# Mutating an antibody Fv against an Actinomycetes DUF4926 domain-containing protein

Target, DUF4926 domain-containing protein: MTEIQLYDRVRVVTSRFAGEGVVAGMVGYVVEVYPDGEFEVEVSEPSTGETVAQFAASPADVERDEHRG

Starting heavy (HC) and light (LC) chains, each numbered sequentially: VH: EVQLQQSGPELVKPGASVKVSCKASGYTFISSKTYWVKQNHGESLEWIAYIRPSDGKVFYNQKFQGKATVTLDKSSSTAFMHLNSLTSEDSAVYYCARRYKRSTFWGQGTLVTVSA VL: QAVVTQESALTTSPGETVTLTCRSSTGAVTGFPGANWVQEKPDHLFSGLIGVFNTRNPGVPARFSGSLTGDKAVLTITGAQTEDEAIYFCALKYGYQLVFGGGTKLTVL

Backbone model:
Amino acid sequence: MTEIQLYDRVRVVTSRFAGEGVVAGMVGYVVEVYPDGEFEVEVSEPSTGETVAQFAASPADVERDEHRG
Amino acid sequence: EVQLQQSGPELVKPGASVKVSCKASGYTFISSKTYWVKQNHGESLEWIAYIRPSDGKVFYNQKFQGKATVTLDKSSSTAFMHLNSLTSEDSAVYYCARRYKRSTFWGQGTLVTVSA
Amino acid sequence: QAVVTQESALTTSPGETVTLTCRSSTGAVTGFPGANWVQEKPDHLFSGLIGVFNTRNPGVPARFSGSLTGDKAVLTITGAQTEDEAIYFCALKYGYQLVFGGGTKLTVL
């Protein structure tokens, strides 16, 4: 498996961010990577582009989204 | 609009310490990332550190490890940078910047002058 | 060690379209949107112009736009104005490392 990298498109696979309005299946982008193996994900509303949430995630929280839209 | 207000200029002697502050105002949402940047002689820019908003963890440029200590006071939306053991090479303008959503906002800079 | 290269100086005239480039020594500026663009005016007055996903900061005139082409990030000023005379820095991210270019001094005659 390739490591999640800066600017990767990712899908949220946990419910850990429900308090941020993010449910599993939502798509976001990696906007920061951290030396400790975490990274920052921004989830945007698909129809408007408005930022829904921005949060720190672990590799277990997401998977690379290989569907090119 | 997010605005960043930094503390005023510092004139200090070699070996001293300085603490620079950076307060966000306007809309005081504290979940933004704070960066610290050094501008040498009005030329090159170097990142110093940044703060992860989720847990307040600070990540340092290795070049500034041991020189800078960065903290965040979430209740006042104020970030701080402490520079220790100052030398003439630390004379520079220091900026804070905050990423809020997709935009980066810059403070006005804090001039630190280290003079014997 | 990544190096970010910008033109050291450019001259344009009011009303002209000018492009500033920001090139990575490591090859392609992958994904969208690779660069942050910052304007420095006299007395170290720094203003963010372009951020994540080539998004203009609030209040930045529409004549400023960011784009990516191959291994370069590009800032375009469509219809330059005399107040656009400034130093323009770009920054690229390499993992957690933020690397600034040397800045481009834009003169508007």

All structures and effects on binding described here came from computer prediction, not from experiment.

## 1. LC Y94→I + Y96→F

The calculation favored LC Y94→I + Y96→F. Y96 had rested on target P35 alone, whereas F96 covered V33, Y34 and P35, suggesting that a ring without a hydroxyl suited this largely nonpolar patch. Position 94 made no lasting contact in either form, although its contribution was not tested separately. The mutant became the parent sequence.

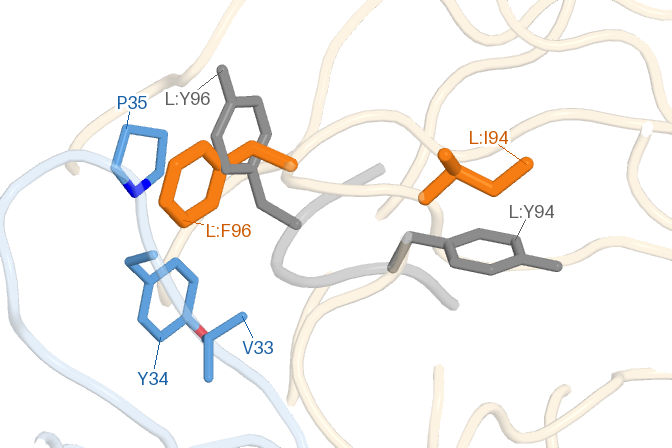
LC Y96→F and Y94→I with target V33, Y34 and P35; old side chains are gray, new ones orange and target residues blue. Dashes in these pictures mark polar contacts in a single prediction; the discussion ignores those that don't recur across predictions.

## 2. HC S32→N + LC G31→R + F32→G

HC S32→N + LC G31→R + F32→G was expected to leave affinity about the same. The new arginine lay against target Y7 and formed a salt bridge with D8, while LC G32 only grazed Y7 and HC N32 stayed clear. The added charge pair brought no net benefit, and the parent sequence was kept.

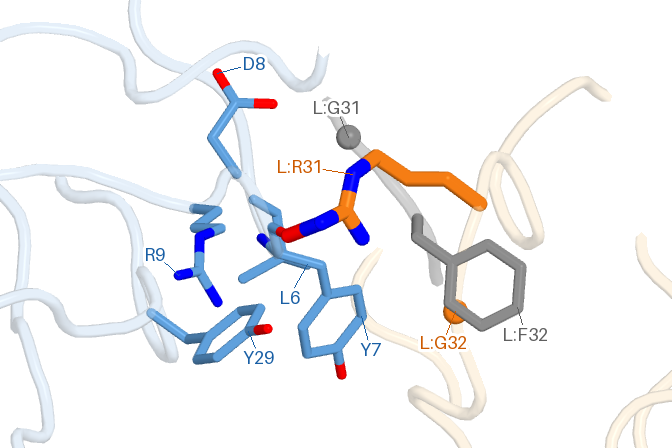
LC G31→R and F32→G near target Y7 and D8, with the old binder overlaid on the new pose.

## 3. HC R52→V + K101→L + R102→N

This triple mutant was strongly disfavored by the calculation, which could no longer place it reliably on the target. HC R52 had paired with target D36 and E38, R102 with E42, and K101 had leaned on T51. Removing so much positive charge opposite an acidic surface probably caused the loss.

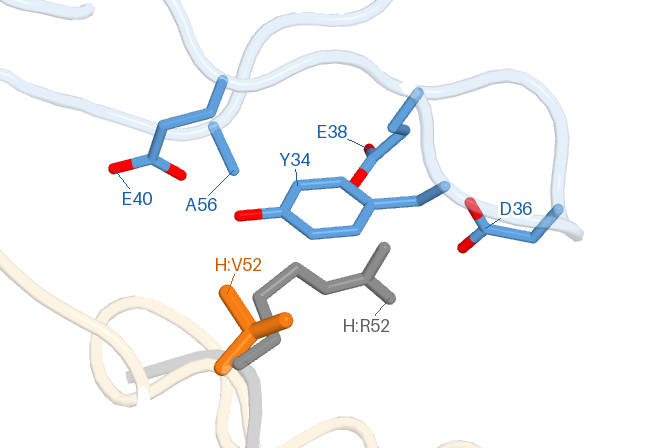
HC R52→V with target Y34, D36 and E38.

## 4. HC S32→N + LC G31→R

HC S32→N + LC G31→R was computed to be highly unfavorable. R31 made no stable contact, and the LC G34 backbone lost its hydrogen bond to target Y7. The only difference from mutant 2 was that LC F32 remained, so the arginine apparently needed a neighboring glycine, perhaps for room or loop flexibility.

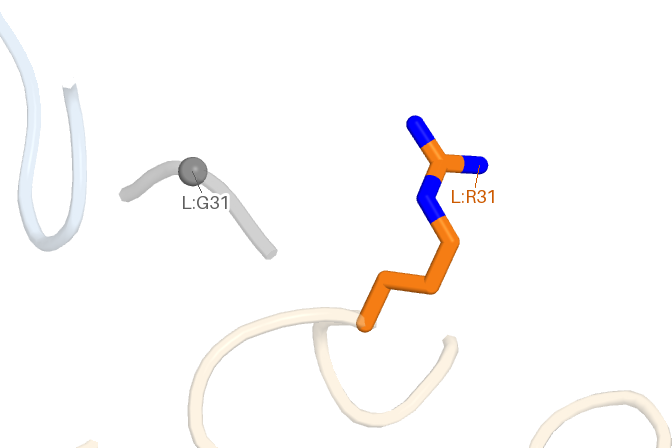
LC G31→R, with the old binder overlaid on the new pose and no target residue near enough to draw.

## 5. HC R102→N + LC F53→Y + F96→M

Together, these mutations were expected to reduce affinity sharply, and no dependable complex emerged. HC R102 had bonded to target E42 and S44, LC F53 had covered Y7, Y29 and V31, and LC F96 had covered V33 through P35. With a charge and both rings altered at once, the cost could not be apportioned.

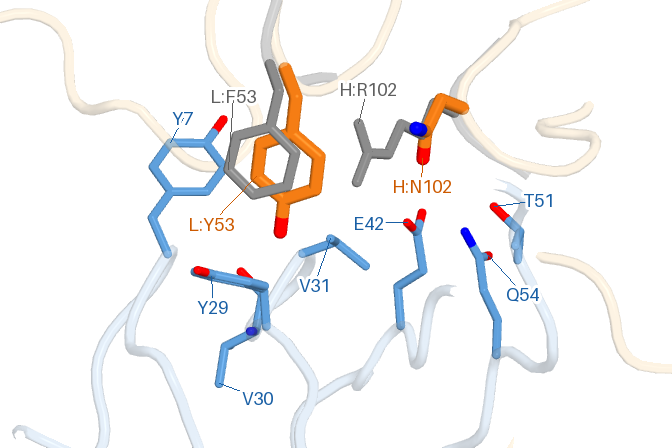
LC F53→Y and HC R102→N near target Y7, Y29, V31 and E42, with the mutant overlaid on the earlier pose.

## 6. HC K101→G + LC T30→V

The calculation was indifferent to HC K101→G + LC T30→V. Glycine gave up the lysine's contact with target T51 but kept the backbone hydrogen bond to Q54, so the long side chain seemed dispensable. LC V30 lost a marginal contact with target L6. The parent sequence stayed unchanged.

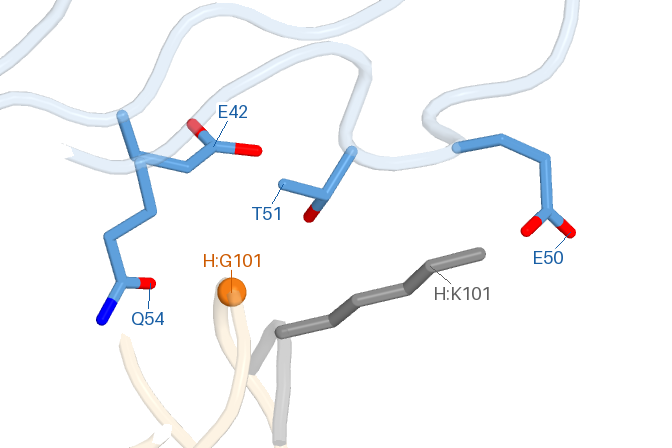
HC K101→G with target E50, T51 and Q54.

## 7. HC R52→Y + F59→V + R99→A

HC R52→Y + F59→V + R99→A was heavily disfavored by the calculation, and its binding mode became uncertain. The mutations removed the arginines paired with target D36, E38 and E32, along with the ring lying over Y34 through D36. Neutral or smaller replacements presumably could not supply the same charge and coverage.

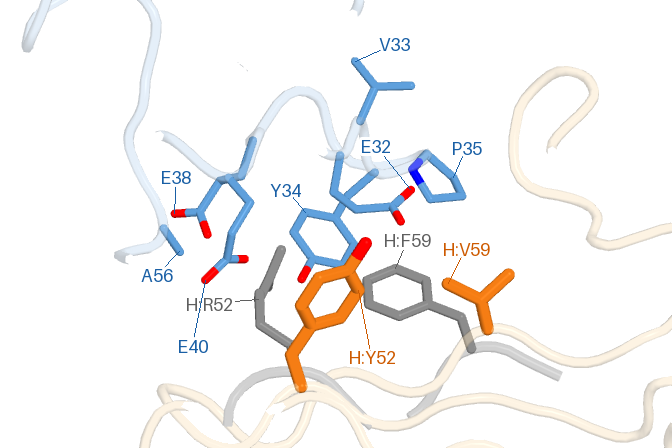
HC R52→Y and F59→V near target Y34, P35 and E38, with the mutant overlaid on the earlier pose.

## 8. HC K101→N + LC F53→D

This pair was expected to reduce affinity. HC N101 hydrogen-bonded to target T51, but LC D53 abandoned the phenylalanine's contacts with Y7, Y29 and V31. Putting a carboxylate opposite that hydrophobic patch was the likelier cause, since position 101 had already tolerated glycine.

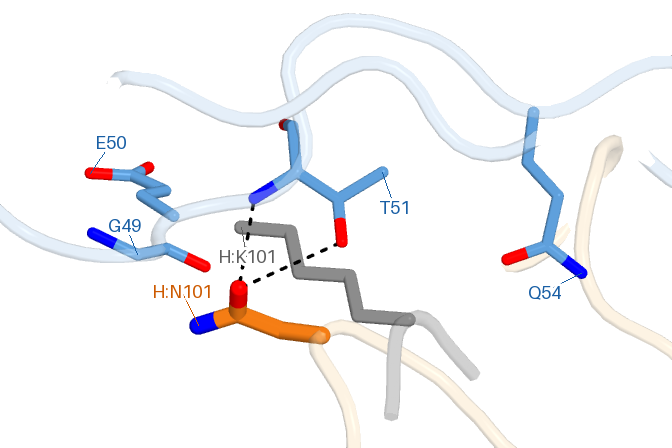
HC K101→N with target T51 and Q54.

## 9. HC K33→I + LC G31→R + F32→G

The combination HC K33→I + LC G31→R + F32→G was computed to be favorable and became the parent sequence. I33 gave up the lysine's salt bridge to target E32 but fitted against both E32 and E40, and HC Y35 gained a hydrogen bond to E32. LC R31 again paired with target D8.

The same LC mutations had appeared in the neutral mutant 2, which pointed toward the isoleucine, although that mutant also carried HC S32→N. With HC R99 and LC K93 already serving target E32, a close fit may have mattered more than another charge.

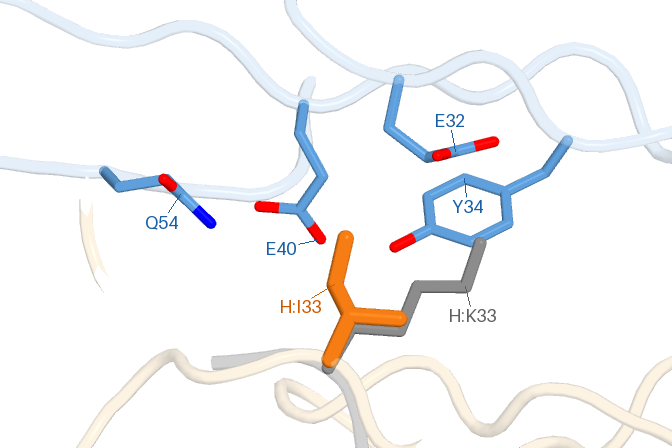
HC K33→I with target E32, Y34 and E40.

## 10. HC R99→G + LC F96→H

The calculation disfavored HC R99→G + LC F96→H. Glycine lost the salt bridge to target E32 and the hydrogen bond to the V31 backbone. Histidine bonded to the target V33 backbone but no longer covered Y34. The new polar contact apparently did not repay these losses.

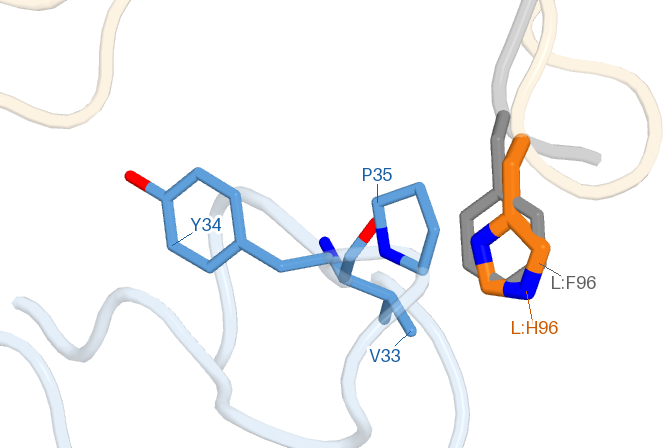
LC F96→H with target V33, Y34 and P35.

## 11. LC P33→G + G34→L

No appreciable change in affinity was expected from LC P33→G + G34→L. Position 33 still only brushed target Y7, while L34 replaced a backbone hydrogen bond to Y7 with side-chain contact. The exchange seemed even and was not adopted.

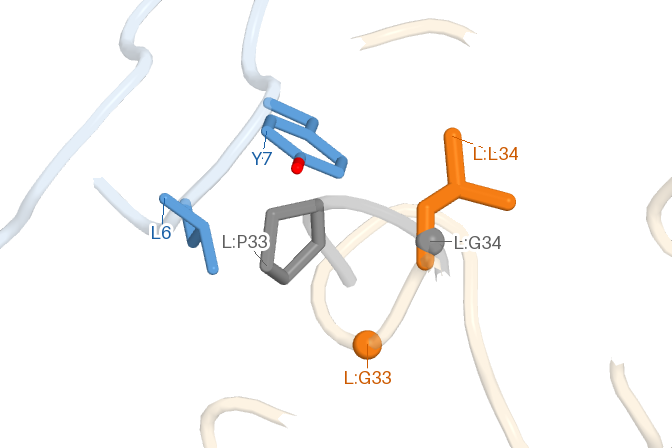
LC G34→L and P33→G with target L6 and Y7.

## 12. LC G34→R + G95→E

LC G34→R + G95→E was computed to be roughly neutral. R34 kept the backbone bond to target Y7 and also rested against it, while E95, like the glycine, scarcely reached V33. Neither charge found a salt-bridge partner on the target, and the parent sequence was retained.

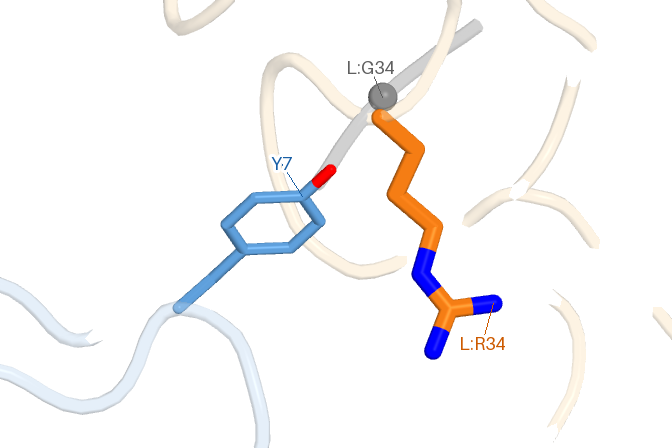
LC G34→R with target Y7.

## 13. HC Y50→I + K57→V + LC F96→D

A large drop in affinity was expected for this mutant, whose position on the target was poorly defined. HC Y50 and LC F96 had both contacted target Y34, and HC K57 had paired with D36. The mutations removed both rings and shifted the local charge toward negative, probably a poor match for this aromatic and acidic region.

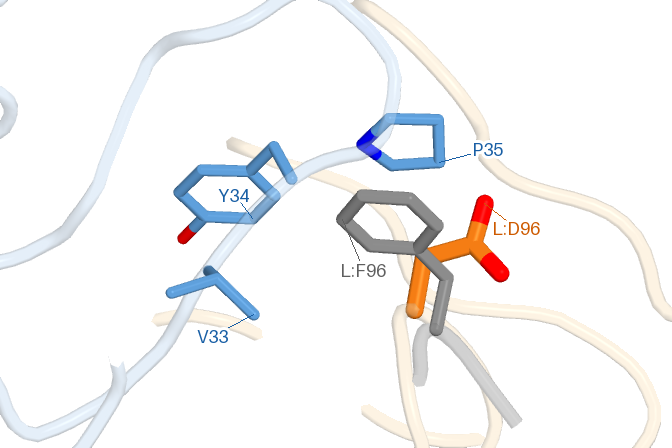
LC F96→D near target V33, Y34 and P35, with the mutant overlaid on the earlier pose.

## 14. HC S31→Y + Y50→L

HC S31→Y + Y50→L was neither favored nor disfavored by the calculation, and was set aside. Y31 preserved a backbone hydrogen bond to target Q54, and L50 still contacted Y34. An aliphatic side chain therefore seemed adequate at position 50 in this background.

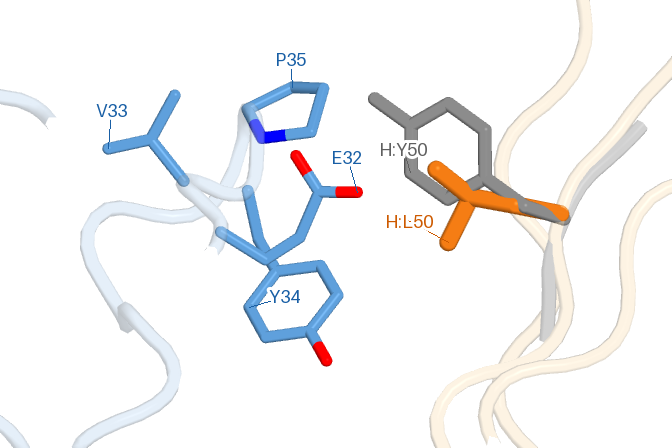
HC Y50→L with target E32, V33, Y34 and P35.

## 15. HC K101→N + LC P33→S

HC K101→N + LC P33→S was expected to enhance affinity and was carried forward as the parent sequence. Asparagine traded a salt bridge with target E50 for a hydrogen bond to T51, while LC S33 grazed L6 instead of Y7. Elsewhere, HC Y35 and Y50 settled against target E32 and Y50 bonded to the V33 backbone, although HC R99 lost its salt bridge to E32. The gain may have come from this wider adjustment, and neither mutation was tested alone.

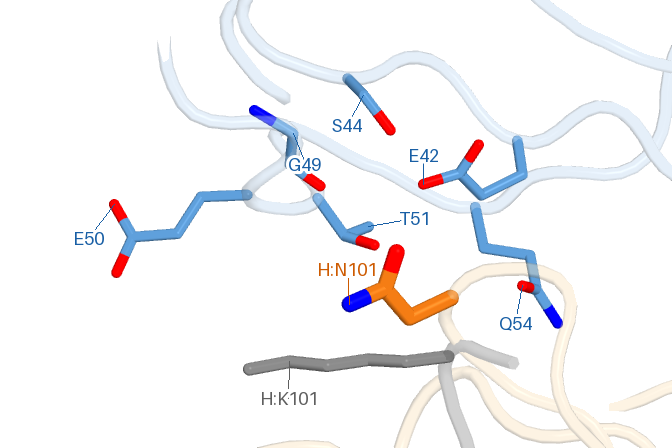
HC K101→N with target E50, T51 and Q54.

## 16. LC G34→Y + F53→M + K93→A

These LC mutations were computed to be very unfavorable. K93 had touched target L6, paired with E32 and bonded to the V33 backbone, and alanine did none of this. Y34 exchanged a backbone bond to target Y7 for contact with L6, while M53 stayed on Y7. Losing the lysine was the most plausible cause, though it was not isolated.

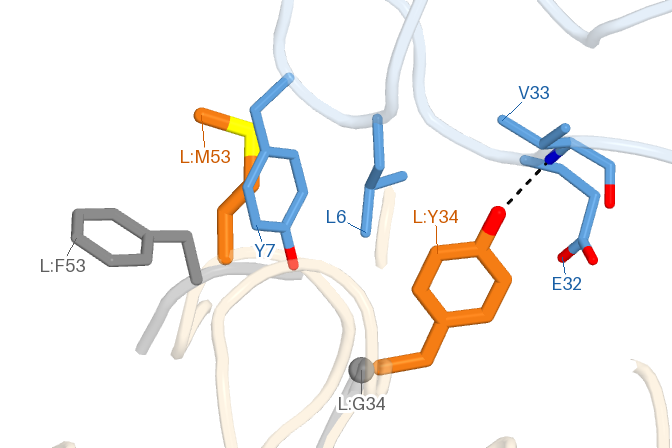
LC G34→Y and F53→M near target L6 and Y7, with the old binder overlaid on the new pose.

## 17. HC S32→K + R99→A + N101→G

The calculation disfavored HC S32→K + R99→A + N101→G. A99 lost the arginine's contacts with target V31 and Q54, G101 lost the bond to T51, and K32 only skimmed T51 and Q54. Neighboring HC Y100 and R102 also shed contacts, suggesting that the shortened side chains had loosened the CDR-H3 loop.

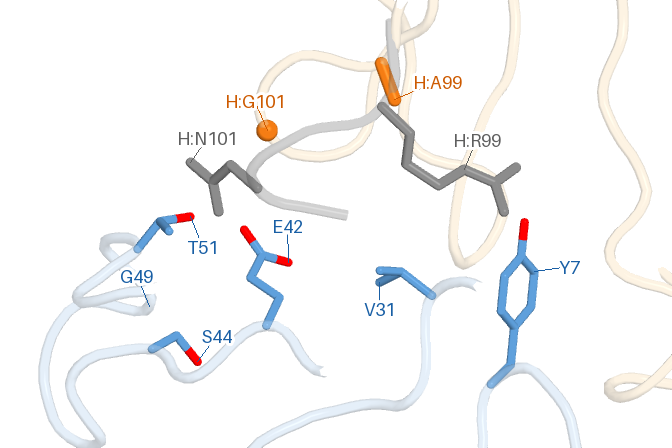
HC N101→G and R99→A with target V31, E42 and T51.

## 18. HC N101→T + LC A35→K + F53→Y

This mutant was expected to reduce affinity. HC T101 touched target T51 without the asparagine's hydrogen bond to it, and bonded to Q54 through its backbone. LC Y53 shifted from target Y7 to Y29, while LC K35 kept a backbone bond to Y7. Lost contacts at HC R99, Y100 and R102 may explain the decline, but no single mutation could be blamed.

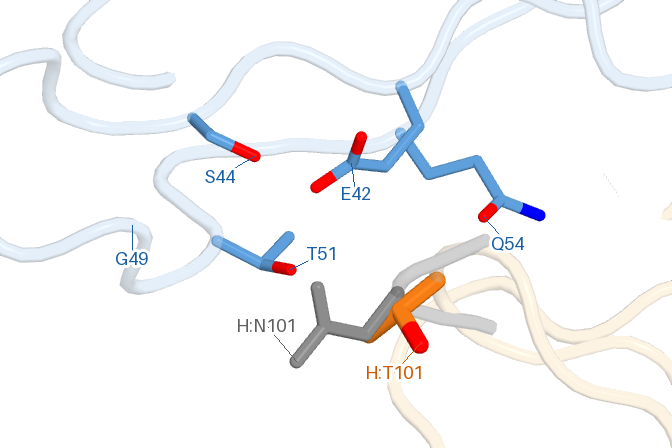
HC N101→T with target E42, T51 and Q54.

## What the predictions favor against this target

Mutant 15 was the best design, strongly favored over the start by the calculation and modelled with a confident interface. It carried HC K33→I + K101→N and LC G31→R + F32→G + P33→S + Y94→I + Y96→F.

Final sequences: VH: EVQLQQSGPELVKPGASVKVSCKASGYTFISSITYWVKQNHGESLEWIAYIRPSDGKVFYNQKFQGKATVTLDKSSSTAFMHLNSLTSEDSAVYYCARRYNRSTFWGQGTLVTVSA VL: QAVVTQESALTTSPGETVTLTCRSSTGAVTRGSGANWVQEKPDHLFSGLIGVFNTRNPGVPARFSGSLTGDKAVLTITGAQTEDEAIYFCALKIGFQLVFGGGTKLTVL

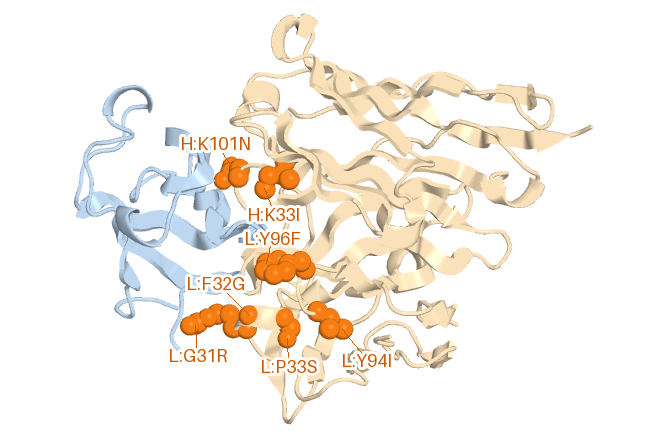
The final complex, with the target pale blue, the binder pale orange and side chains differing from the start as orange spheres.

The predictions favored positive charges matched to particular target carboxylates: HC R52 to D36 and E38, HC K57 to D36, HC R102 to E42, and LC K93 to E32. HC R99 belonged with them, even when it mainly engaged target V31. LC R31 reached target D8 only with glycine at LC 32.

The target's V33 to P35 stretch suited hydrophobic side chains at LC F96, HC F59 and HC 50, where tyrosine or leucine served, and target Y7 suited LC F53. Charge was not needed everywhere: the favored design placed HC I33 against target E32 and E40, and the small, polar HC N101 at T51.

The changes to avoid, though always tested in combination, were stripping the charge from HC 52, 57, 99 or 102 or from LC 93, putting acidic or polar residues at LC 53 or 96, and introducing LC R31 beside F32.